Side-chain choices in a minibinder against a cullin neddylation domain

The target is a cullin neddylation domain-containing protein.

Target sequence: MGGGDISHSFIWWIVEEQASTTERVYQDRQYQIDAAIVRIMKMRKTLSHNLLVSEVYNQLKFPVKPADLKKRIESLIDRDYMERDKENPNQYNYVA

Starting binder sequence: PSPAERRRREREIKERVMRRAREEGLSAEEAVRLLKEEFARANAGEPEDASAFAAFGNYLLMYVRNYGRTLDVVEEFTSAFLRLMAQ

Predicted structure:
Amino acid sequence: MGGGDISHSFIWWIVEEQASTTERVYQDRQYQIDAAIVRIMKMRKTLSHNLLVSEVYNQLKFPVKPADLKKRIESLIDRDYMERDKENPNQYNYVA
Amino acid sequence: PSPAERRRREREIKERVMRRAREEGLSAEEAVRLLKEEFARANAGEPEDASAFAAFGNYLLMYVRNYGRTLDVVEEFTSAFLRLMAQ
């Protein structure tokens, strides 16, 4: 999948949803969600939960269930890519 | 309004819109559009909430258009989103 396709057009998104083999697509989407979150946090350094959610939904071109987004955020915190601010719990900080 | 009051209002909006959609036989797309309108009104003056709800609304609208999803899916996804926002 290193074909250099940087656009997952609306049509491509539809085609992938119809595929019967979803395991590889699900794992690829997890990586794409993680990459988007890290990219956003690296650029912003600190960002509120609501703004992070907004930016993720604006950037990704495929379905992102809210529960999956929550899991990816929690996973990135558990792996020390980002952390909740100690003084403001609804704010995230990027961990360099 | 307090965060708790906003979350209560948002749940009430979802409940009201979904009840109306079922009673009037609205499509999933029509229900999502009503949700988007009501959340935008409720989140006026709350820029971060308004941004997140608008982004989610756009996502859900595209999702229901492409997959012909039911009102139950609209309610399920919206409820999950409200829980995500309540963290």

All structures and binding effects described here are computed, and none has been checked by experiment.

What happens when S51L puts a leucine in place of a serine in the binder's third helix?

Prediction: The mutation is damaging, and the starting design remains the parent. Binder S51 hydrogen-bonds to target S54 through both its backbone and its side chain, whereas the leucine candidate has no reliable bound arrangement. Leucine is larger and lacks a hydroxyl, so it probably fits poorly at this close polar contact.

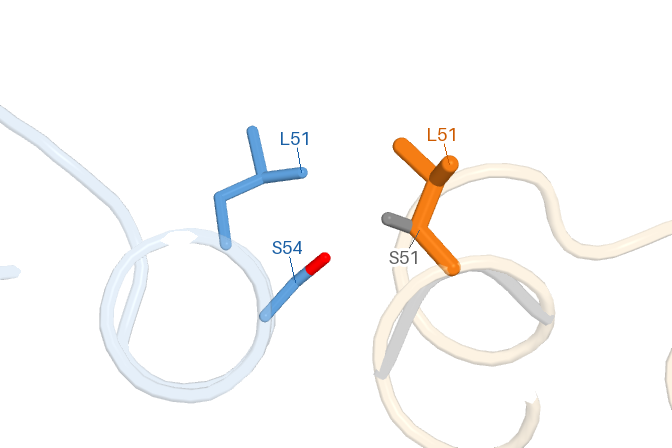
S51L is overlaid on the parent's pose near target L51 and S54, with the old side chain gray, the new one orange and target residues blue. The close-ups each come from a single predicted structure, whose polar contacts are dashed; the text follows the consensus of the predictions, so the two can differ.

How does the binder fare with L84A in its fourth helix and Q87M at its tail?

Prediction: The pair is deleterious and is dropped. In the parent, binder L84 nestles among target H49, V53, P66, L69 and K70, while binder Q87 rests against K70. The candidate cannot be placed with confidence. Alanine would leave much of the leucine's space empty, a plausible cause, although the two mutations are not tested separately.

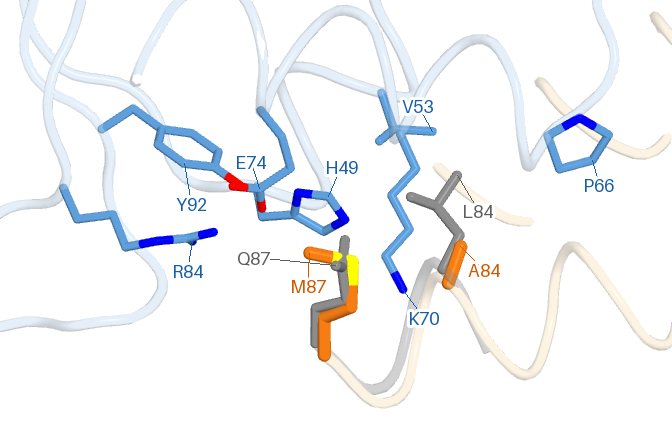
L84A and Q87M are shown with target H49, V53, P66, K70 and Y92.

What about D49V in the third helix together with F77Y in the fourth?

Prediction: This combination is advantageous and becomes the parent. Binder D49 hydrogen-bonds to target N50, which valine only grazes. Tyrosine at 77 lies against target K65 as phenylalanine does, and binder M85 gains contact with target V53. Keeping the ring while adding a hydroxyl may suit a neighboring lysine, with its greasy stem and charged tip, but neither mutation can be credited alone.

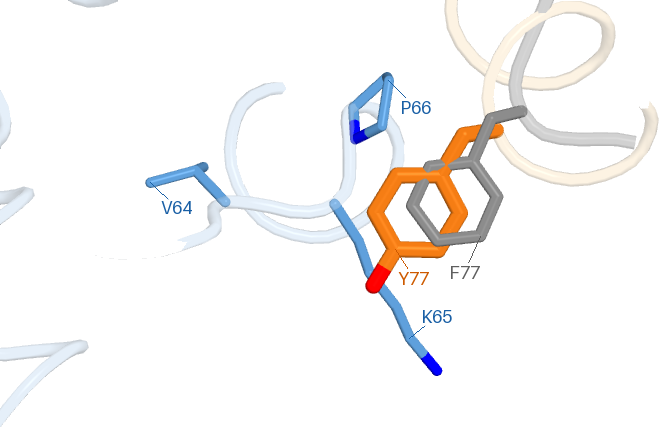
F77Y is shown beside target V64, K65 and P66.

Suppose F56R exchanges a ring in the third helix for a positive charge. What follows?

Prediction: The exchange is damaging, so phenylalanine stays. Binder F56 touches target Y57 and P66, and arginine keeps only Y57. Farther along, binder L84 and M85 lose target L69 and V53, respectively, and binder Q87 loses a hydrogen bond to target Y92. A nonpolar ring seems better suited to this patch and may help seat the neighboring helix.

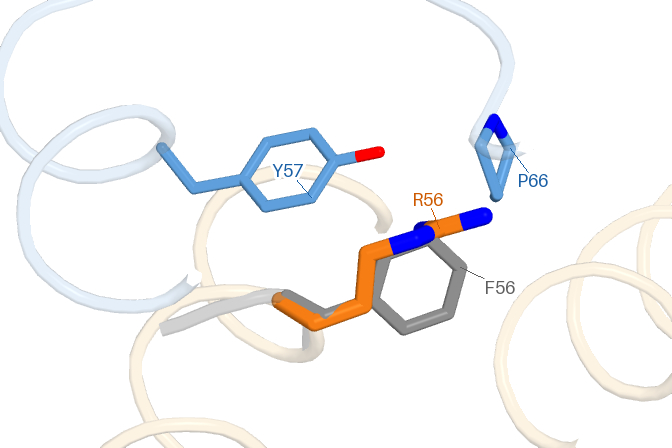
F56R is shown with target Y57 and P66.

What does A80Q, a longer and polar side chain in the fourth helix, do?

Prediction: It is beneficial and is carried forward. Alanine touches only target P66. Glutamine keeps that contact, extends to target A67 and hydrogen-bonds to its backbone. The gain likely comes from having both the length to reach the main chain and an amide to pair with it.

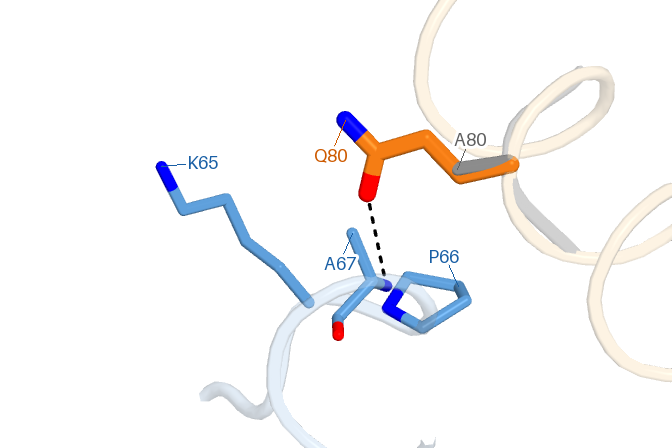
A80Q is shown with target K65, P66 and A67.

And if R69A trims an arginine in the loop between those two helices?

Prediction: The effect is strongly deleterious, and arginine is retained. Binder R69 has no persistent target contact in this parent, yet the alanine candidate finds no dependable binding position. The contacts do not explain this result; an effect on the loop's shape or the binder's charge is possible.

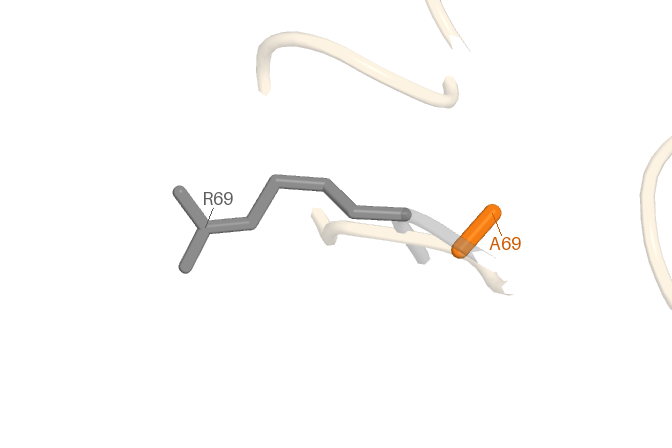
R69A is overlaid on the parent's pose, with no target residue near enough to draw.

How does Q80D, an aspartate in place of the fourth helix's glutamine, compare?

Prediction: Aspartate is damaging, and the parent keeps Q80. The shorter side chain still meets target P66 but gives up both the packing against target A67 and the hydrogen bond to its backbone. Alanine and aspartate thus miss the same contacts, supporting the idea that glutamine's reach and amide matter.

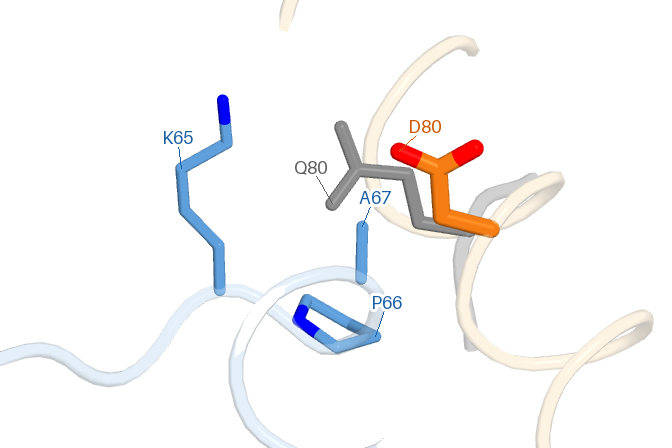
Q80D is shown with target K65, P66 and A67.

What comes of Y63L, which swaps an aromatic side chain in the third helix for a branched one?

Prediction: The swap is highly advantageous, giving a new parent. Leucine sits against target P63 just as tyrosine does, but its surroundings rearrange. Binder Y59 leaves target P63, meets target L60 and gains a hydrogen bond to the backbone of target F62. Binder A52 moves from target N50 to S54, and binder F56 loses target P66. The smaller residue may let the helix settle more favorably against the target's loop.

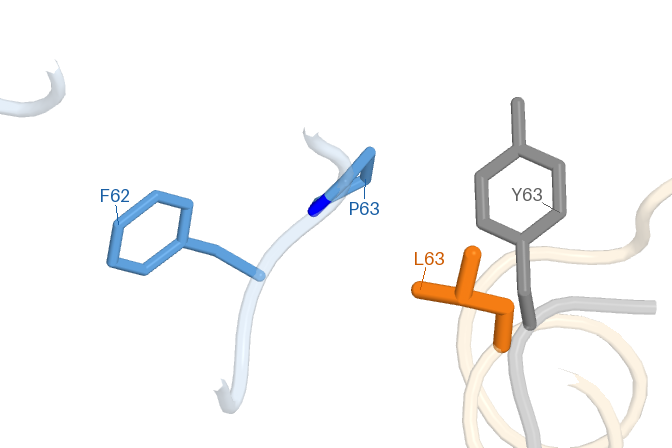
Y63L is shown beside target F62 and P63.

Next door in the same helix, what is the effect of M62E?

Prediction: It is severely damaging and is not kept. Binder M62 now lies against target K61, while glutamate makes no lasting contact, despite the opposite charges. The interface also partly reverts: binder Y59 returns to target P63, losing target L60 and the backbone bond to target F62. Renewed contacts from binder F56 and L84 to target P66 evidently do not compensate.

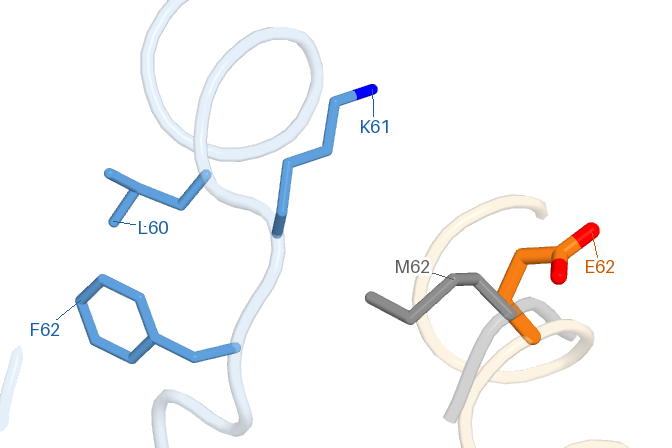
M62E is shown with target L60, K61 and F62.

What should we expect from Y59F in the third helix combined with E76L in the fourth?

Prediction: Together they are strongly deleterious, leaving the parent unchanged. Binder Y59 packs against target Y57 and L60 and hydrogen-bonds to the backbone of target F62 and V64, while binder E76 forms a salt bridge with target K65. With the hydroxyl and the negative charge both gone, no convincing complex emerges. Either loss could be responsible, or both.

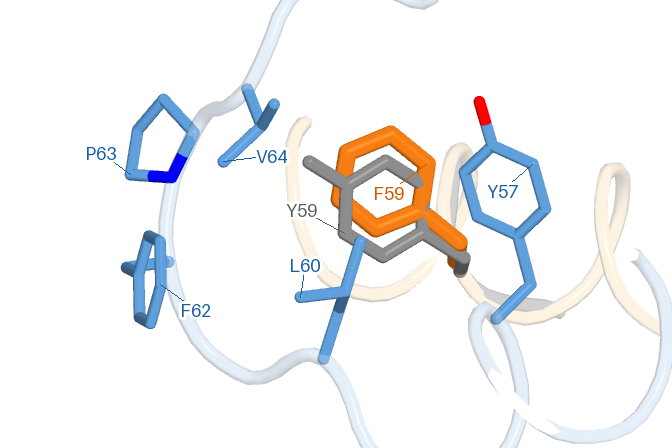
Y59F is overlaid on the parent's pose among target Y57, L60, F62, P63 and V64.

How does M62I, one hydrophobic residue for another in the third helix, turn out?

Prediction: Isoleucine is very damaging, so methionine stays. The contact with target K61 disappears and the binder shifts. Binder Y67 loses target F62, binder M85 loses target V53, and binder Q87 loses its hydrogen bond to target H49. Hydrophobicity alone appears insufficient, perhaps because isoleucine is shorter and branches close to the backbone.

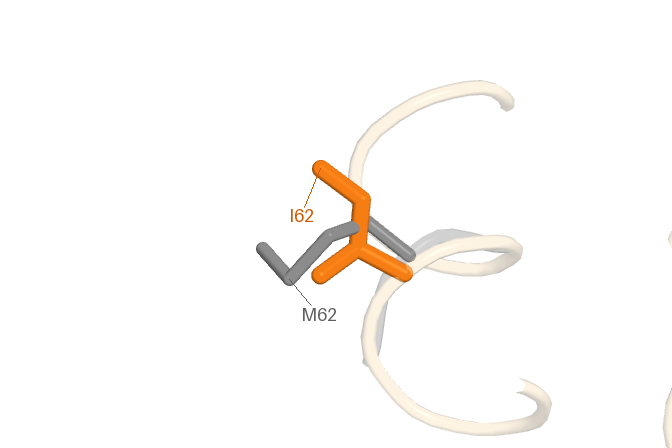
M62I is shown with the parent overlaid on the candidate's pose and no target residue near enough to draw.

What happens earlier in the third helix with E48I?

Prediction: This candidate is set aside, as the mutation is highly deleterious. Binder E48 hydrogen-bonds to target S48 and leans on target L51; with isoleucine, the binder's placement becomes uncertain. Isoleucine could offer nonpolar contact, but its side chain cannot accept a hydrogen bond, which suggests that glutamate's polar end matters.

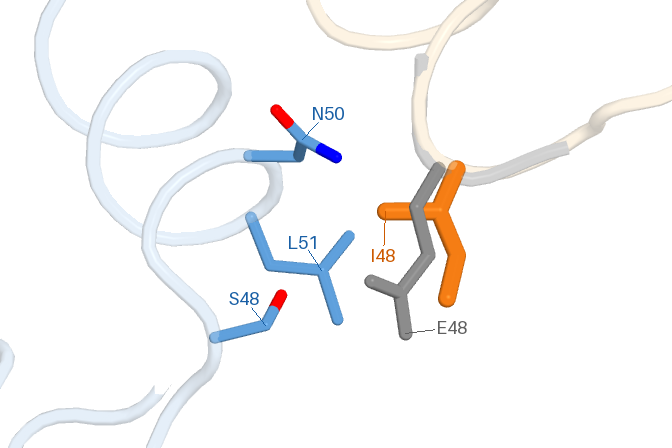
E48I is overlaid on the parent's pose near target S48, N50 and L51.

What if M62Q supplies the third helix with an uncharged side chain of about methionine's length?

Prediction: Glutamine is severely deleterious, and M62 again remains. It fails to hold target K61. Binder Y59 loses target L60 and its bond to the target F62 backbone, and binder Y67 loses its bond to the target K61 backbone, although some packing on target P63 and P66 returns. Taken together, glutamate, isoleucine and glutamine suggest that this position needs length, flexibility and nonpolar character at once.

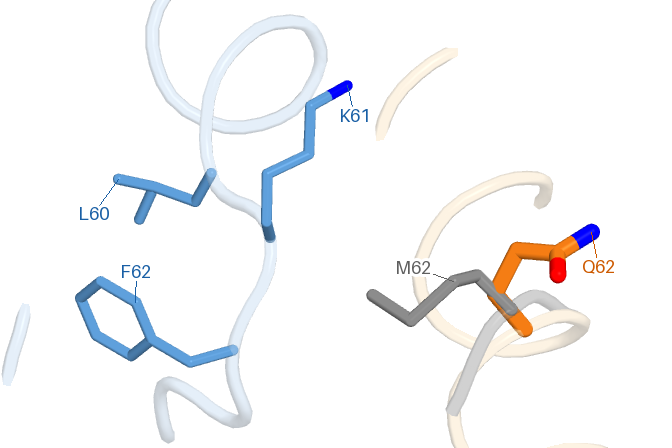
M62Q is shown with target L60, K61 and F62.

How do R69K in the binder's loop and Q87H at its tail behave together?

Prediction: The pair is strongly damaging and is discarded. In the current parent, binder R69 touches target P63, and binder Q87 rests on target H49 while hydrogen-bonding to it and to target Y92. The candidate yields no trustworthy bound structure. Lysine preserves charge and histidine can form hydrogen bonds, so exact shape may matter, though we cannot tell at which position.

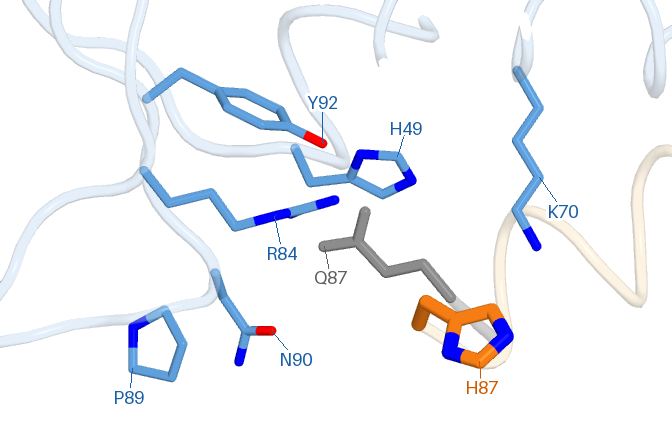
Q87H is overlaid on the parent's pose near target H49, K70, R84 and Y92.

What does a larger ring in the third helix, Y59W, bring?

Prediction: Tryptophan is deleterious, and tyrosine is kept. The new ring retains target Y57 and the backbone bond to target F62, but trades target L60 for packing on P63 and V64 and loses the V64 backbone bond. Binder Y67 also loses its hold on target K61 and F62, and binder R69 leaves target P63. Tyrosine's hydroxyl can both donate and accept hydrogen bonds, which may suit this loop better than tryptophan's donor-only NH.

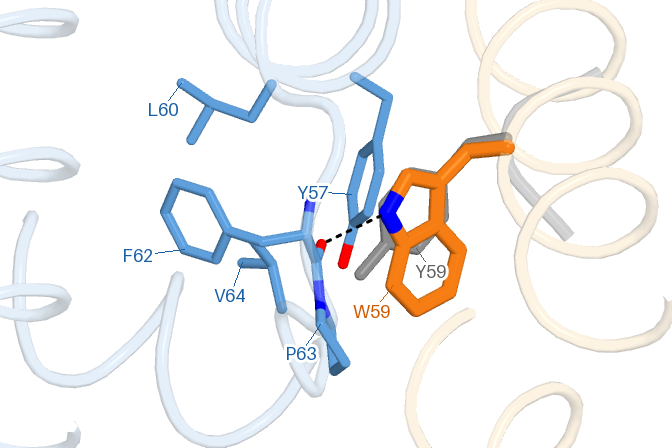
Y59W is shown among target Y57, L60, F62, P63 and V64.

And what results when A55M lengthens a small side chain in the third helix?

Prediction: The mutation is highly damaging, so alanine stays. Methionine keeps alanine's contact with target S54 and adds target N58, but binder S51 loses its backbone hydrogen bond to S54 and binder L84 loses target L69. The added bulk probably prevents the helix from approaching as closely.

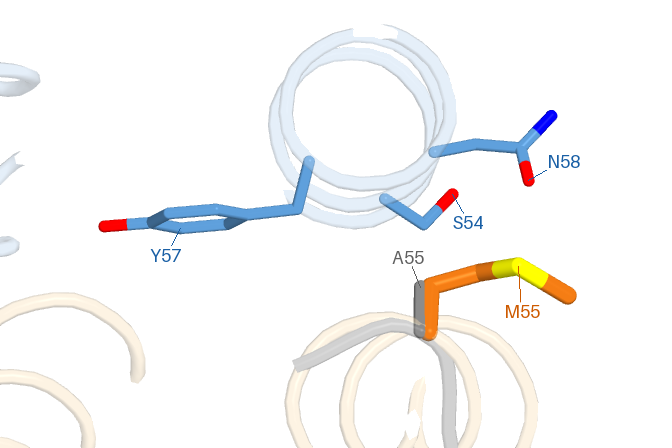
A55M is shown with target S54, Y57 and N58.

The best design overall carries D49V, Y63L, F77Y and A80Q. It is predicted to be far better than the starting binder, and its interface is modeled with confidence.

Final binder sequence: PSPAERRRREREIKERVMRRAREEGLSAEEAVRLLKEEFARANAGEPEVASAFAAFGNYLLMLVRNYGRTLDVVEEYTSQFLRLMAQ

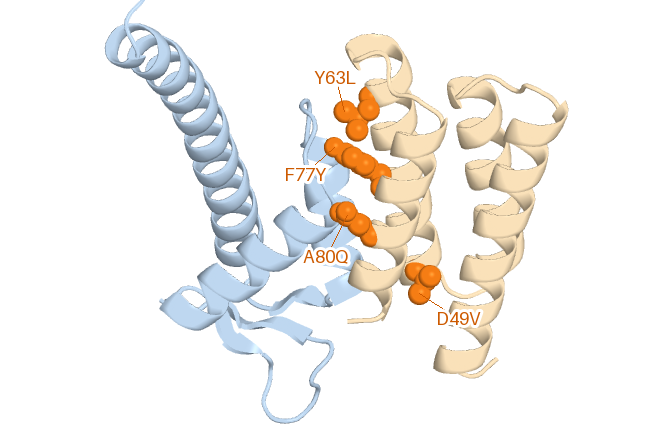
The whole final complex is shown with the target pale blue, the binder pale orange and side chains that differ from the start as orange spheres.

What, then, does this target want from a binder? Along the binder's third helix, the predictions favor hydrogen-bonding side chains at E48 and S51, facing target S48 and S54, and a small alanine at 55. They favor phenylalanine at 56 against target Y57, and tyrosine at 59 to bond with the backbone of target F62 and V64. Flexible methionine at 62 suits target K61, and leucine at 63 is preferred to tyrosine beside target P63. Arginine is favored at binder loop position 69.

Along the fourth helix, the predictions favor glutamine at 80, reaching the backbone of target A67. The preferred design also places binder E76 and Y77 by target K65, binder L84 against target V53, L69 and K70, and the tail's Q87 by target H49 and Y92, although these choices, like V49, are tested only in pairs.

The predictions argue against replacing hydrogen-bonding side chains with greasy ones, adding bulk at binder positions 51, 55 or 59, and introducing the charges tried at 56, 62 or 80. Even a chemically similar replacement is worth judging by what happens across the whole interface, since a contact gained in one place can come with losses elsewhere.